Researcher: What is the target, and where does the binder sit on it?

Modeller: It is a ligand-binding SRPBCC domain-containing protein from Salibacterium, possibly just one domain of it. The helical minibinder occupies a largely hydrophobic site formed by helices, strands and loops. Structures and outcomes alike are computed, and none of these binders has been made or measured.

Researcher: The target sequence is MFHGTFVYQTLLPADRWEVWRFFDNPANLENITKPGNIKVNYGDDQNIHIDLRAGGLSLTWRAVITERRELDYFIDEAVSPPFPLISWKHHHSLHTLDMFTGVTDYISFESRVPASVIKPVLEWMFTQRKRELMKIFK

The starting binder, our first running best, is AKALKDLDDDDDEEDKRELARILSKFLKAVDKLAKNNGGDDSDFDSTEVLKFIKLLKKLIKGVKSGKFGSSFDSDSFASFFFFFFI

Structure prediction before any mutation:
């Protein structure tokens, strides 16, 4: 249908071990959002189960971690992503920049709606994630 | 009494307006898709589309009402974008 890629960088004032440990723990991912609205489980074979509940609506998302190298990167791919996505692949990369850790998100996706509609949403979301991460790592 | 607490920390009123524009454009694209794929012969479930449209409308309403702040950000973020946050 429609294909797109998206890249976002976040610079955090923390060492790479601290940042990796944060992303490696599903409880931390749940805590970035309001508790109870999302549940993240890494499952028994690196499956990530995401249950989204808000305003009387319920959506379920499953992703599989297909590659992982501690302190370096991990890649997840959606299994049957929710409408309007057809496919979703998310590469999370960490790198050291002096006293900071850079987090680079590389995303490639397919969608039933144009990528020009999806990308501004992603930009807004990753900006919000950056703001929350900066509060955590101040 | 609590007014200071309710006014805290969401300094980006323009960001809220921009989000509303982004979501409205998204809703238009989804609505157009739903209308262009009328009938049950489409390759996606019309119930799923209607649920997503309802979600978008709730998010846009929340943003426009000014409730999209620190406490509302968590609910809106959870309801719409958790799929992108690993």
């Amino acid at each position: 249908m429609f294909h797109g890629t998206f890249v976002y960088q976040t610079l955090l004032p923390a060492d790479r071990w601290e940042v990796w440990r944060f992303f490696d723990n599903p409880a931390n991912l749940e805590n970035i959002t309001k508790p109870g609205n999302i549940k993240v489980n890494y499952g028994d074979d690196q499956n990530i189960h995401i249950d989204l509940r808000a305003g009387g609506l319920s959506l379920t998302w499953r992703a599989v971690i297909t590659e992982r190298r501690e302190l370096d990167y991990f890649i997840d791919e959606a299994v049957s992503p929710p409408f309007p996505l057809i496919s979703w692949k998310h590469h999370h990369s960490l790198h050291t920049l002096d006293m900071f850790t850079g987090v680079t998100d590389y995303i490639s996706f397919e969608s039933r709606v144009p990528a020009s509609v999806i990308k501004p949403v992603l930009e807004w979301m990753f900006t919000q994630r950056k703001r929350e991460l900066m509060k955590i790592f101040k | 009494a609590k007014a200071l607490k309710d006014l805290d920390d969401d300094d980006d009123e323009e960001d809220k307006r921009e989000l509303a524009r982004i979501l409205s454009k998204f809703l238009k694209a989804v609505d157009k898709l739903a209308k262009n794929n009328g009938g049950d012969d489409s390759d996606f479930d019309s119930t799923e589309v209607l649920k997503f449209i309802k979600l978008l409308k709730k998010l846009i309403k929340g943003v426009k009402s000014g409730k999209f702040g620190s406490s509302f950000d968590s609910d809106s973020f959870a309801s719409f974008f958790f799929f992108f946050f690993i």

Choose one label for the binder mutant F26V, V49L and F83W: beneficial, detrimental or neutral.

Modeller: Detrimental, by prediction. In helix 2, binder Phe26 spans target Pro84, Val113, Val117, Ile118 and Val121, whereas valine reaches only Val117. In helix 3, Leu49 keeps the contact with target Phe83. In helix 4, binder Trp83 retains target Pro82 but loses Trp61, and the pose shifts. Reduced hydrophobic coverage is a plausible cause, though the three mutations cannot be separated.

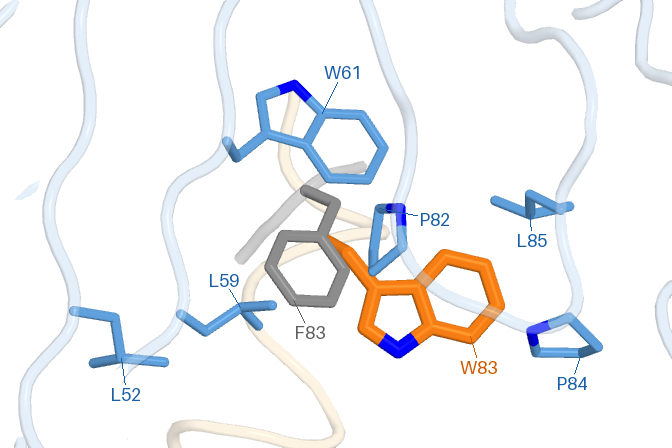
F83W near target Trp61, Pro82 and Pro84, with the old side chain gray, the new one orange and target residues blue. These views use one predicted model apiece and draw its polar contacts as dashes; the text follows the consensus of the predictions, so the two can differ.

Researcher: Would L33Y be a gain or a loss for binding?

Modeller: A predicted gain. Like the leucine, Tyr33 in binder helix 2 lies against target Phe83 and Arg112, while binder Phe44 lets go of both. An aromatic ring with a polar tip probably suits this pairing of a ring and a charged side chain. Binder Phe85 also picks up target Met125 and Phe126. L33Y joins the running best.

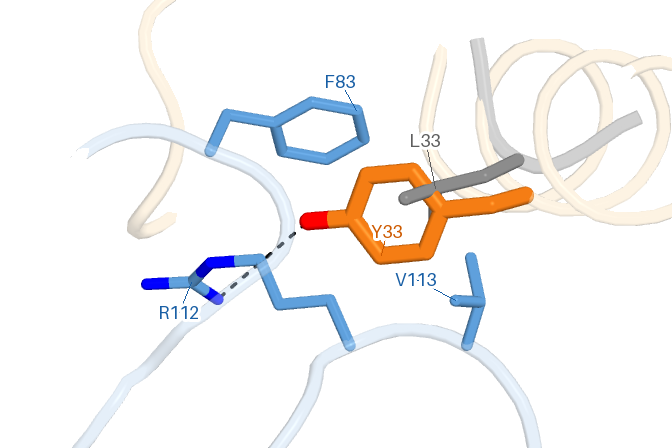
L33Y with target Phe83, Arg112 and Val113.

Researcher: Does adding A3W, F80M and F85A leave binding intact?

Modeller: Yes, essentially untouched in the prediction. Trp3 in helix 1 reaches target Trp124 and Met80 in helix 4 meets target Leu52 and Leu59, where neither predecessor has a steady contact. Ala85 loses target Met125 but keeps Phe126 and Arg129, with a backbone hydrogen bond to the latter. Gains and losses may cancel. The running best stays.

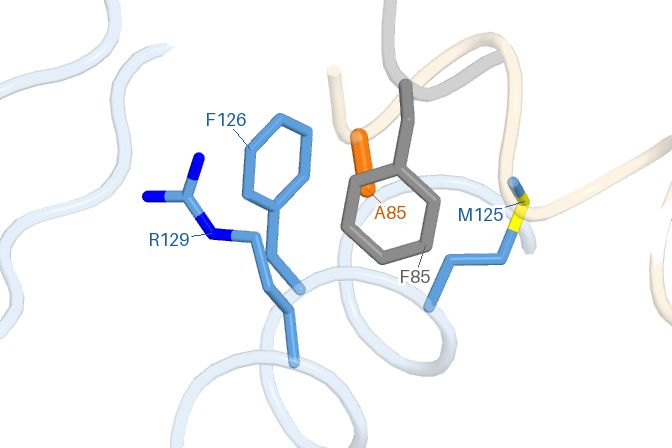
F85A with target Met125, Phe126 and Arg129.

Researcher: How would you label F72P, D75R and F82E together?

Modeller: Neutral, as modelled, so they are not kept. All three lie in helix 4. Proline gives up target Gly55 and just grazes Asn37, arginine loses the aspartate's faint contacts with target Lys34 and Asn37, and position 82 moves from target Thr33 to Met125. The pose shifts, and binder Asp6 forms a salt bridge with target Lys135, perhaps offsetting those losses.

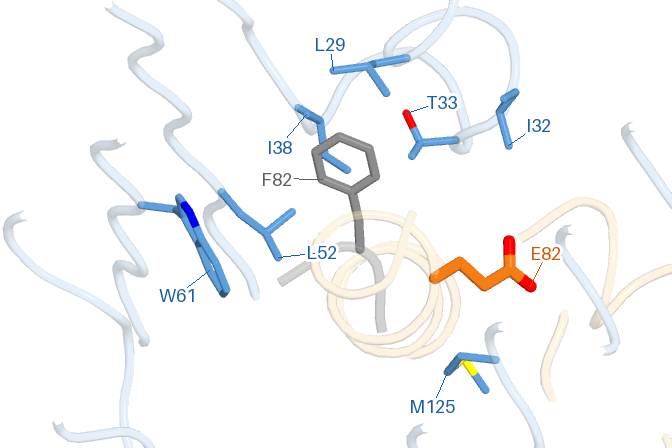
F82E with target Thr33, Ile38 and Met125.

Researcher: Is V49A a gain or a loss?

Modeller: Neither one, the prediction says. Alanine still touches target Phe83 from helix 3, so the valine's extra bulk seems dispensable. The running best is unchanged.

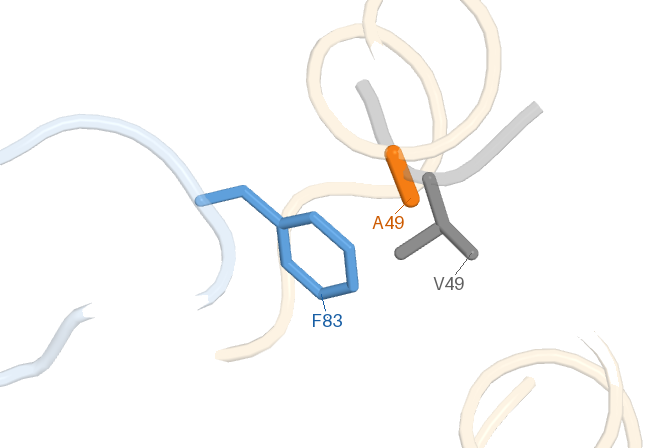
V49A with target Phe83.

Researcher: Does binding survive A3W, D73E and F81L?

Modeller: Yes, predicted binding hardly moves. Binder positions 3 and 73 have no steady target contact before or after. Leu81 in helix 4 keeps target Met125 but loses Val121, suggesting that a smaller hydrophobic side chain is tolerable there. None is carried forward.

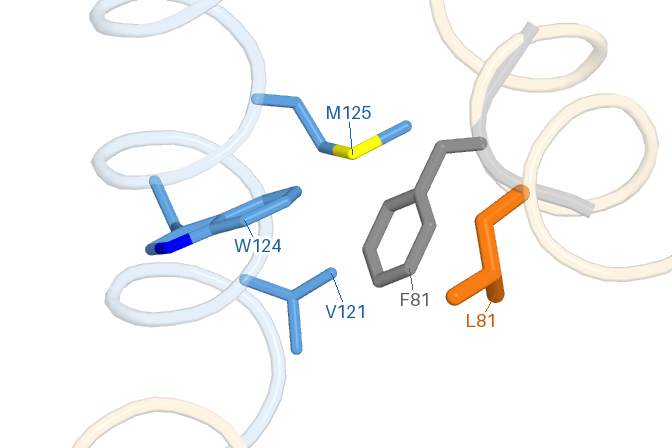
F81L with target Val121, Trp124 and Met125.

Researcher: Which label fits A29S, F77D and F85Y?

Modeller: Neutral, by prediction. Ser29 in helix 2 is nearly as small as alanine and stays against target Val113 and Val117. Asp77 in helix 4 loses the phenylalanine's contact with target Trp124. Tyr85 retains target Met125, Phe126 and Arg129 and adds a hydrogen bond to the Met125 backbone. That brings no net benefit, and the running best stands.

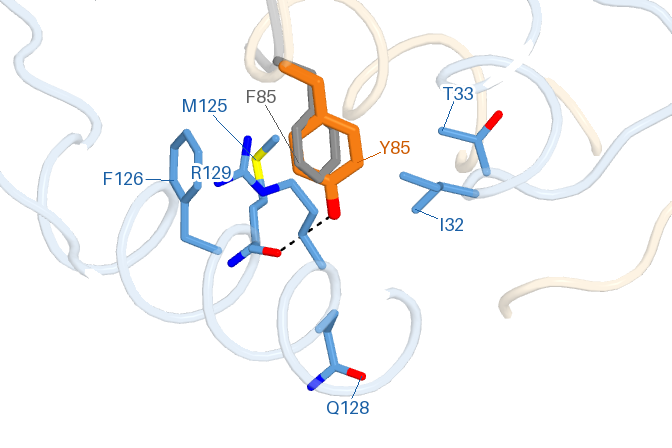
F85Y with target Met125, Phe126 and Arg129.

Researcher: Would D73E alone be a gain or a loss?

Modeller: Neither is predicted. The aspartate in helix 4 has no steady target contact, and the longer glutamate only brushes target Gly55. The same charge with little to engage plausibly changes little, and it is not kept.

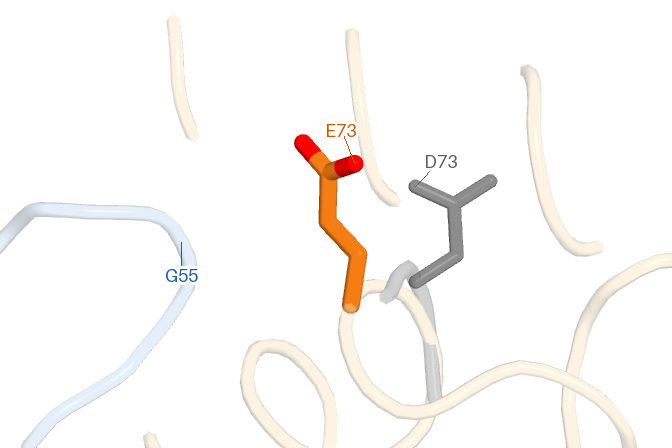
D73E with target Gly55.

Researcher: Does A3W alone leave binding intact?

Modeller: Yes, computed binding is about the same. The large ring reaches from helix 1 to target Trp124 and Gln128, which alanine does not, while binder Phe85 loses target Phe126. A new contact need not mean an improvement, and the running best stays.

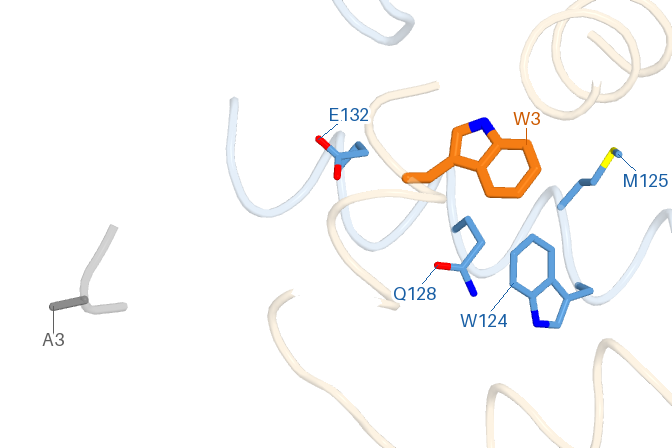
A3W with target Trp124, Met125 and Gln128, the old binder overlaid on the new pose.

Researcher: What label do you give L19F, A29L and F72V?

Modeller: Detrimental, and the predicted loss is large. Beforehand, binder Leu19 touches target Trp124, Ala29 sits against target Val113 and Val117, and Phe72 meets target Gly55. The mutant has no reliable placement, so its contacts cannot explain the result. Both helix 2 mutations add bulk and might crowd the interface, but none of the three is isolated. All are dropped.

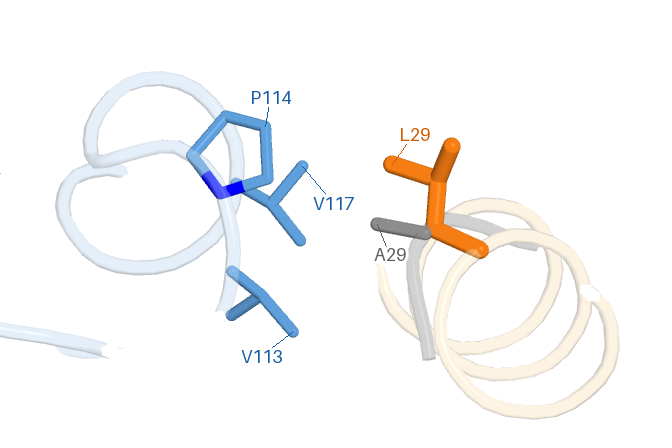
A29L with target Val113, Pro114 and Val117.

Researcher: Is K5E a gain or a loss?

Modeller: Neither one, as modelled. Neither lysine nor glutamate at this helix 1 position contacts the target steadily, which probably explains why reversing the charge matters little. Elsewhere, binder Phe83 trades target Trp61 for Leu29 and Val40. The running best keeps its lysine.

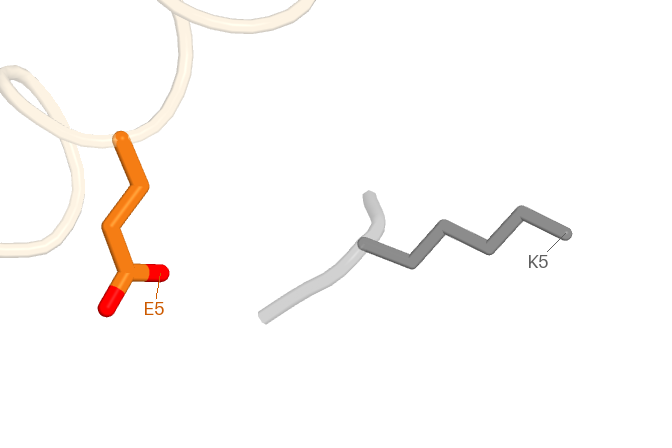
K5E, with the old binder overlaid on the new pose and no target residue near enough to draw.

Researcher: Do V49I, K58S and I86R leave binding intact?

Modeller: Yes, the prediction is essentially unchanged. In helix 3, Ile49 keeps target Phe83, and Ser58 loses only a marginal contact with target Gly55. At the binder's tail, Ile86 touches target Leu29 and Ile50, whereas arginine lies against Trp61 and Phe74, with a backbone hydrogen bond to His92. The tail seems able to settle in different ways. These are not kept.

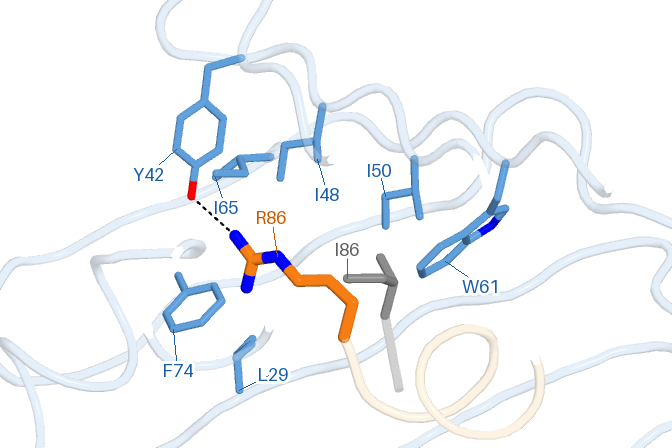
I86R with target Leu29, Ile50, Trp61 and Phe74.

Researcher: Beneficial, detrimental or neutral for S79T?

Modeller: Neutral, by prediction. Serine in helix 4 skims target Leu52 and Ala54, and threonine, with its extra methyl group, rests more fully on Leu52. That is apparently too little to matter, so the serine stays.

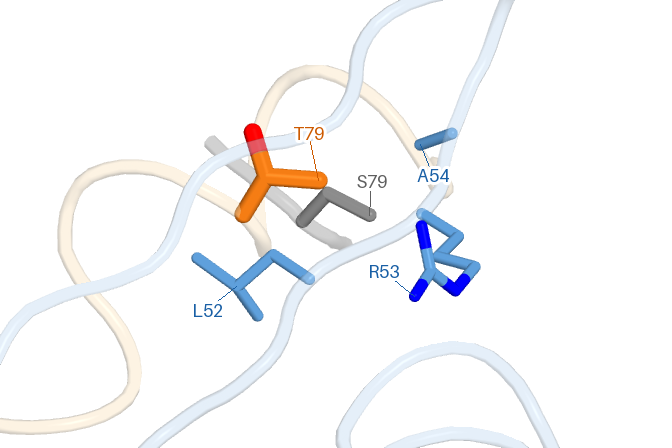
S79T with target Leu52, Arg53 and Ala54.

Researcher: Would A3W, F72P and F82E together be a gain or a loss?

Modeller: A predicted gain, and all three join the running best. Trp3 lies across target Trp124, Met125 and Gln128, where alanine has no steady contact. Pro72 gives up target Gly55, and Glu82 touches target Thr33 as the phenylalanine does. Binder Lys2 gains a salt bridge with target Glu132, although binder Asp6 comes near that same negative charge. Binder Phe26 loses target Val113 and Val117, and binder Asp15 loses its salt bridge with target Arg131.

Better anchoring of helix 1 may contribute. Yet A3W alone is predicted to be neutral, as are the other two alongside D75R, so the credit belongs to the combination.

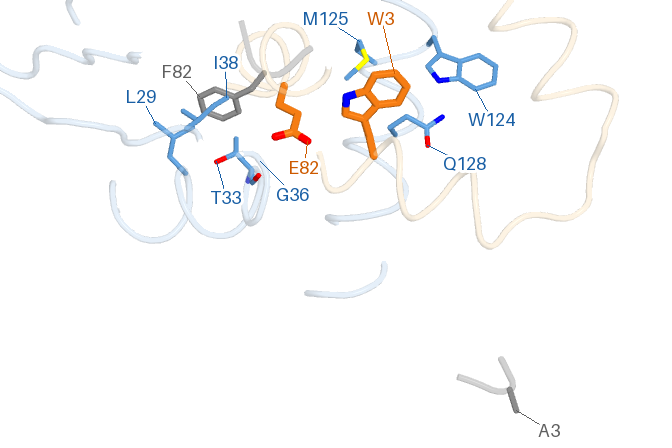
F82E and A3W with target Thr33, Trp124, Met125 and Gln128.

Researcher: Does binding hold up with F26L, E48Q and D73E?

Modeller: No, they are predicted to impair it. Binder Phe26 rests on target Pro84, Ile118 and Val121, while leucine only skims Val113, Val117, Ile118 and Val121. Position 48 in helix 3 moves from target Leu57 to Phe83. In this running best, Asp73 hydrogen bonds to the backbone of target Gly55, and glutamate loses that bond. Binder Tyr33 also loses a hydrogen bond to target Arg112. Any of these could contribute, and the mutant is dropped.

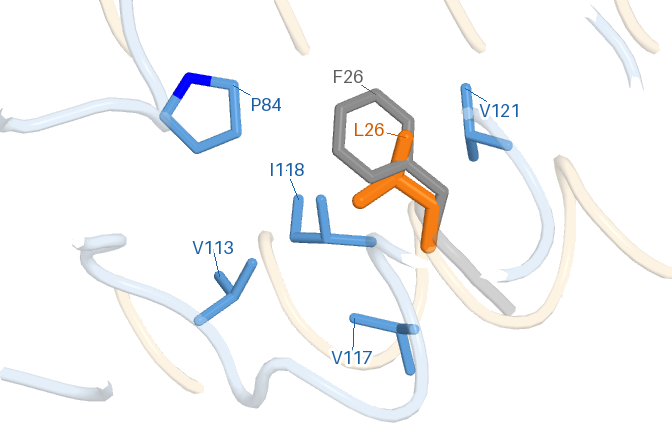
F26L with target Pro84, Ile118 and Val121.

Researcher: How do you label F83S?

Modeller: Neutral, in the prediction. Binder Phe83 touches target Ile50 and Trp61. Serine loses Ile50 but stays against Trp61 and hydrogen bonds to it, while binder Asp75 and Ser79 gain hydrogen bonds to target Asn37. These polar contacts may compensate for the missing ring. The running best is unchanged.

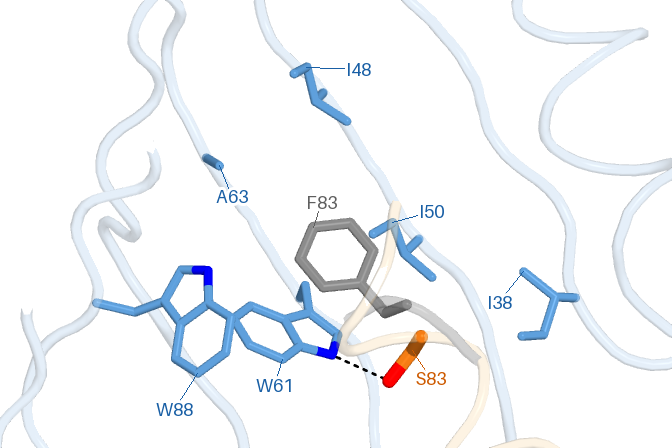
F83S with target Ile50, Trp61 and Trp88.

Researcher: Is F26L alone a gain or a loss?

Modeller: A predicted loss. Leucine again gives up target Pro84 and only grazes the patch of Val113, Val117, Ile118 and Val121, and binder Tyr33 again loses its hydrogen bond to target Arg112. This mutation suffices without E48Q or D73E. Taken with the F26V mutant, it suggests that smaller aliphatic side chains cannot fill the space as the ring does. Phe26 stays.

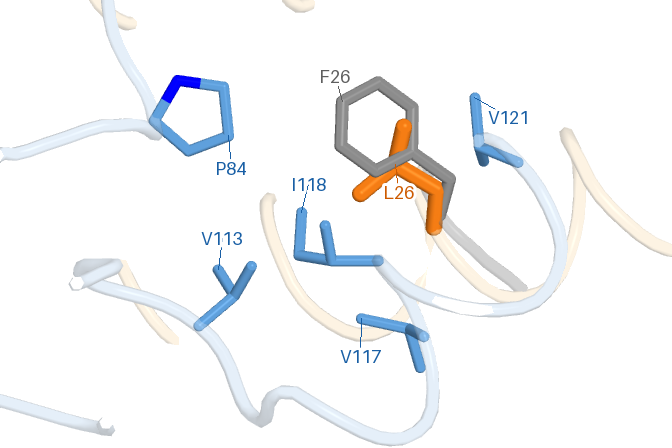
F26L with target Val113, Val117, Ile118 and Val121.

Researcher: Which design is best overall?

Modeller: The one carrying A3W, L33Y, F72P and F82E. It is predicted to bind far better than the start, with a confidently modelled interface.

Its sequence is AKWLKDLDDDDDEEDKRELARILSKFLKAVDKYAKNNGGDDSDFDSTEVLKFIKLLKKLIKGVKSGKFGSSPDSDSFASFFEFFFI

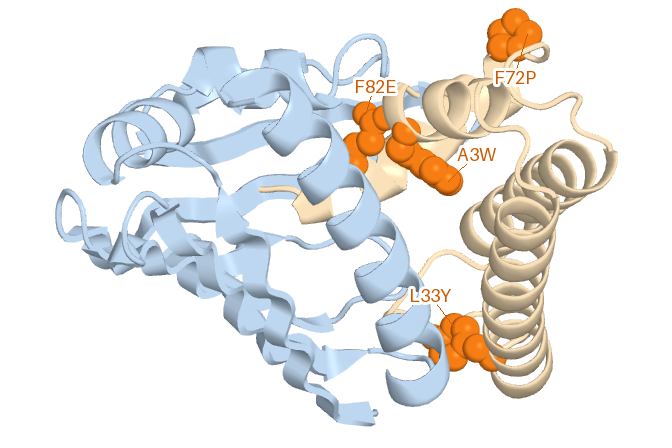
The final complex, with the target pale blue, the binder pale orange and side chains that differ from the start as orange spheres.

Researcher: What does this target want from a binder?

Modeller: The predictions favor broad hydrophobic coverage with polar contacts around it. The clearest preferences are in binder helix 2: phenylalanine at 26 against target Pro84, Ile118 and Val121, and tyrosine at 33 against target Phe83 and Arg112. They also favor Trp3 over target Trp124, Met125 and Gln128 when it comes with Pro72 and Glu82. Nearby, binder Lys2 and Asp6 pair with target Glu132 and Lys135.

Binder helix 4 supplies much of the remaining hydrophobic contact. Its Phe84 meets target Trp61, Trp88, Val121, Leu122 and Met125, though no mutant probes its importance. Binder positions 5, 49, 79 and 83 each tolerate a single substitution, and 81, 85 and 86 accept changes in combination.

The predictions argue against shrinking binder Phe26. More tentatively, they argue against adding bulk at binder positions 19 and 29 together with F72V, so a small side chain at 29, facing target Val113 and Val117, is the safer choice.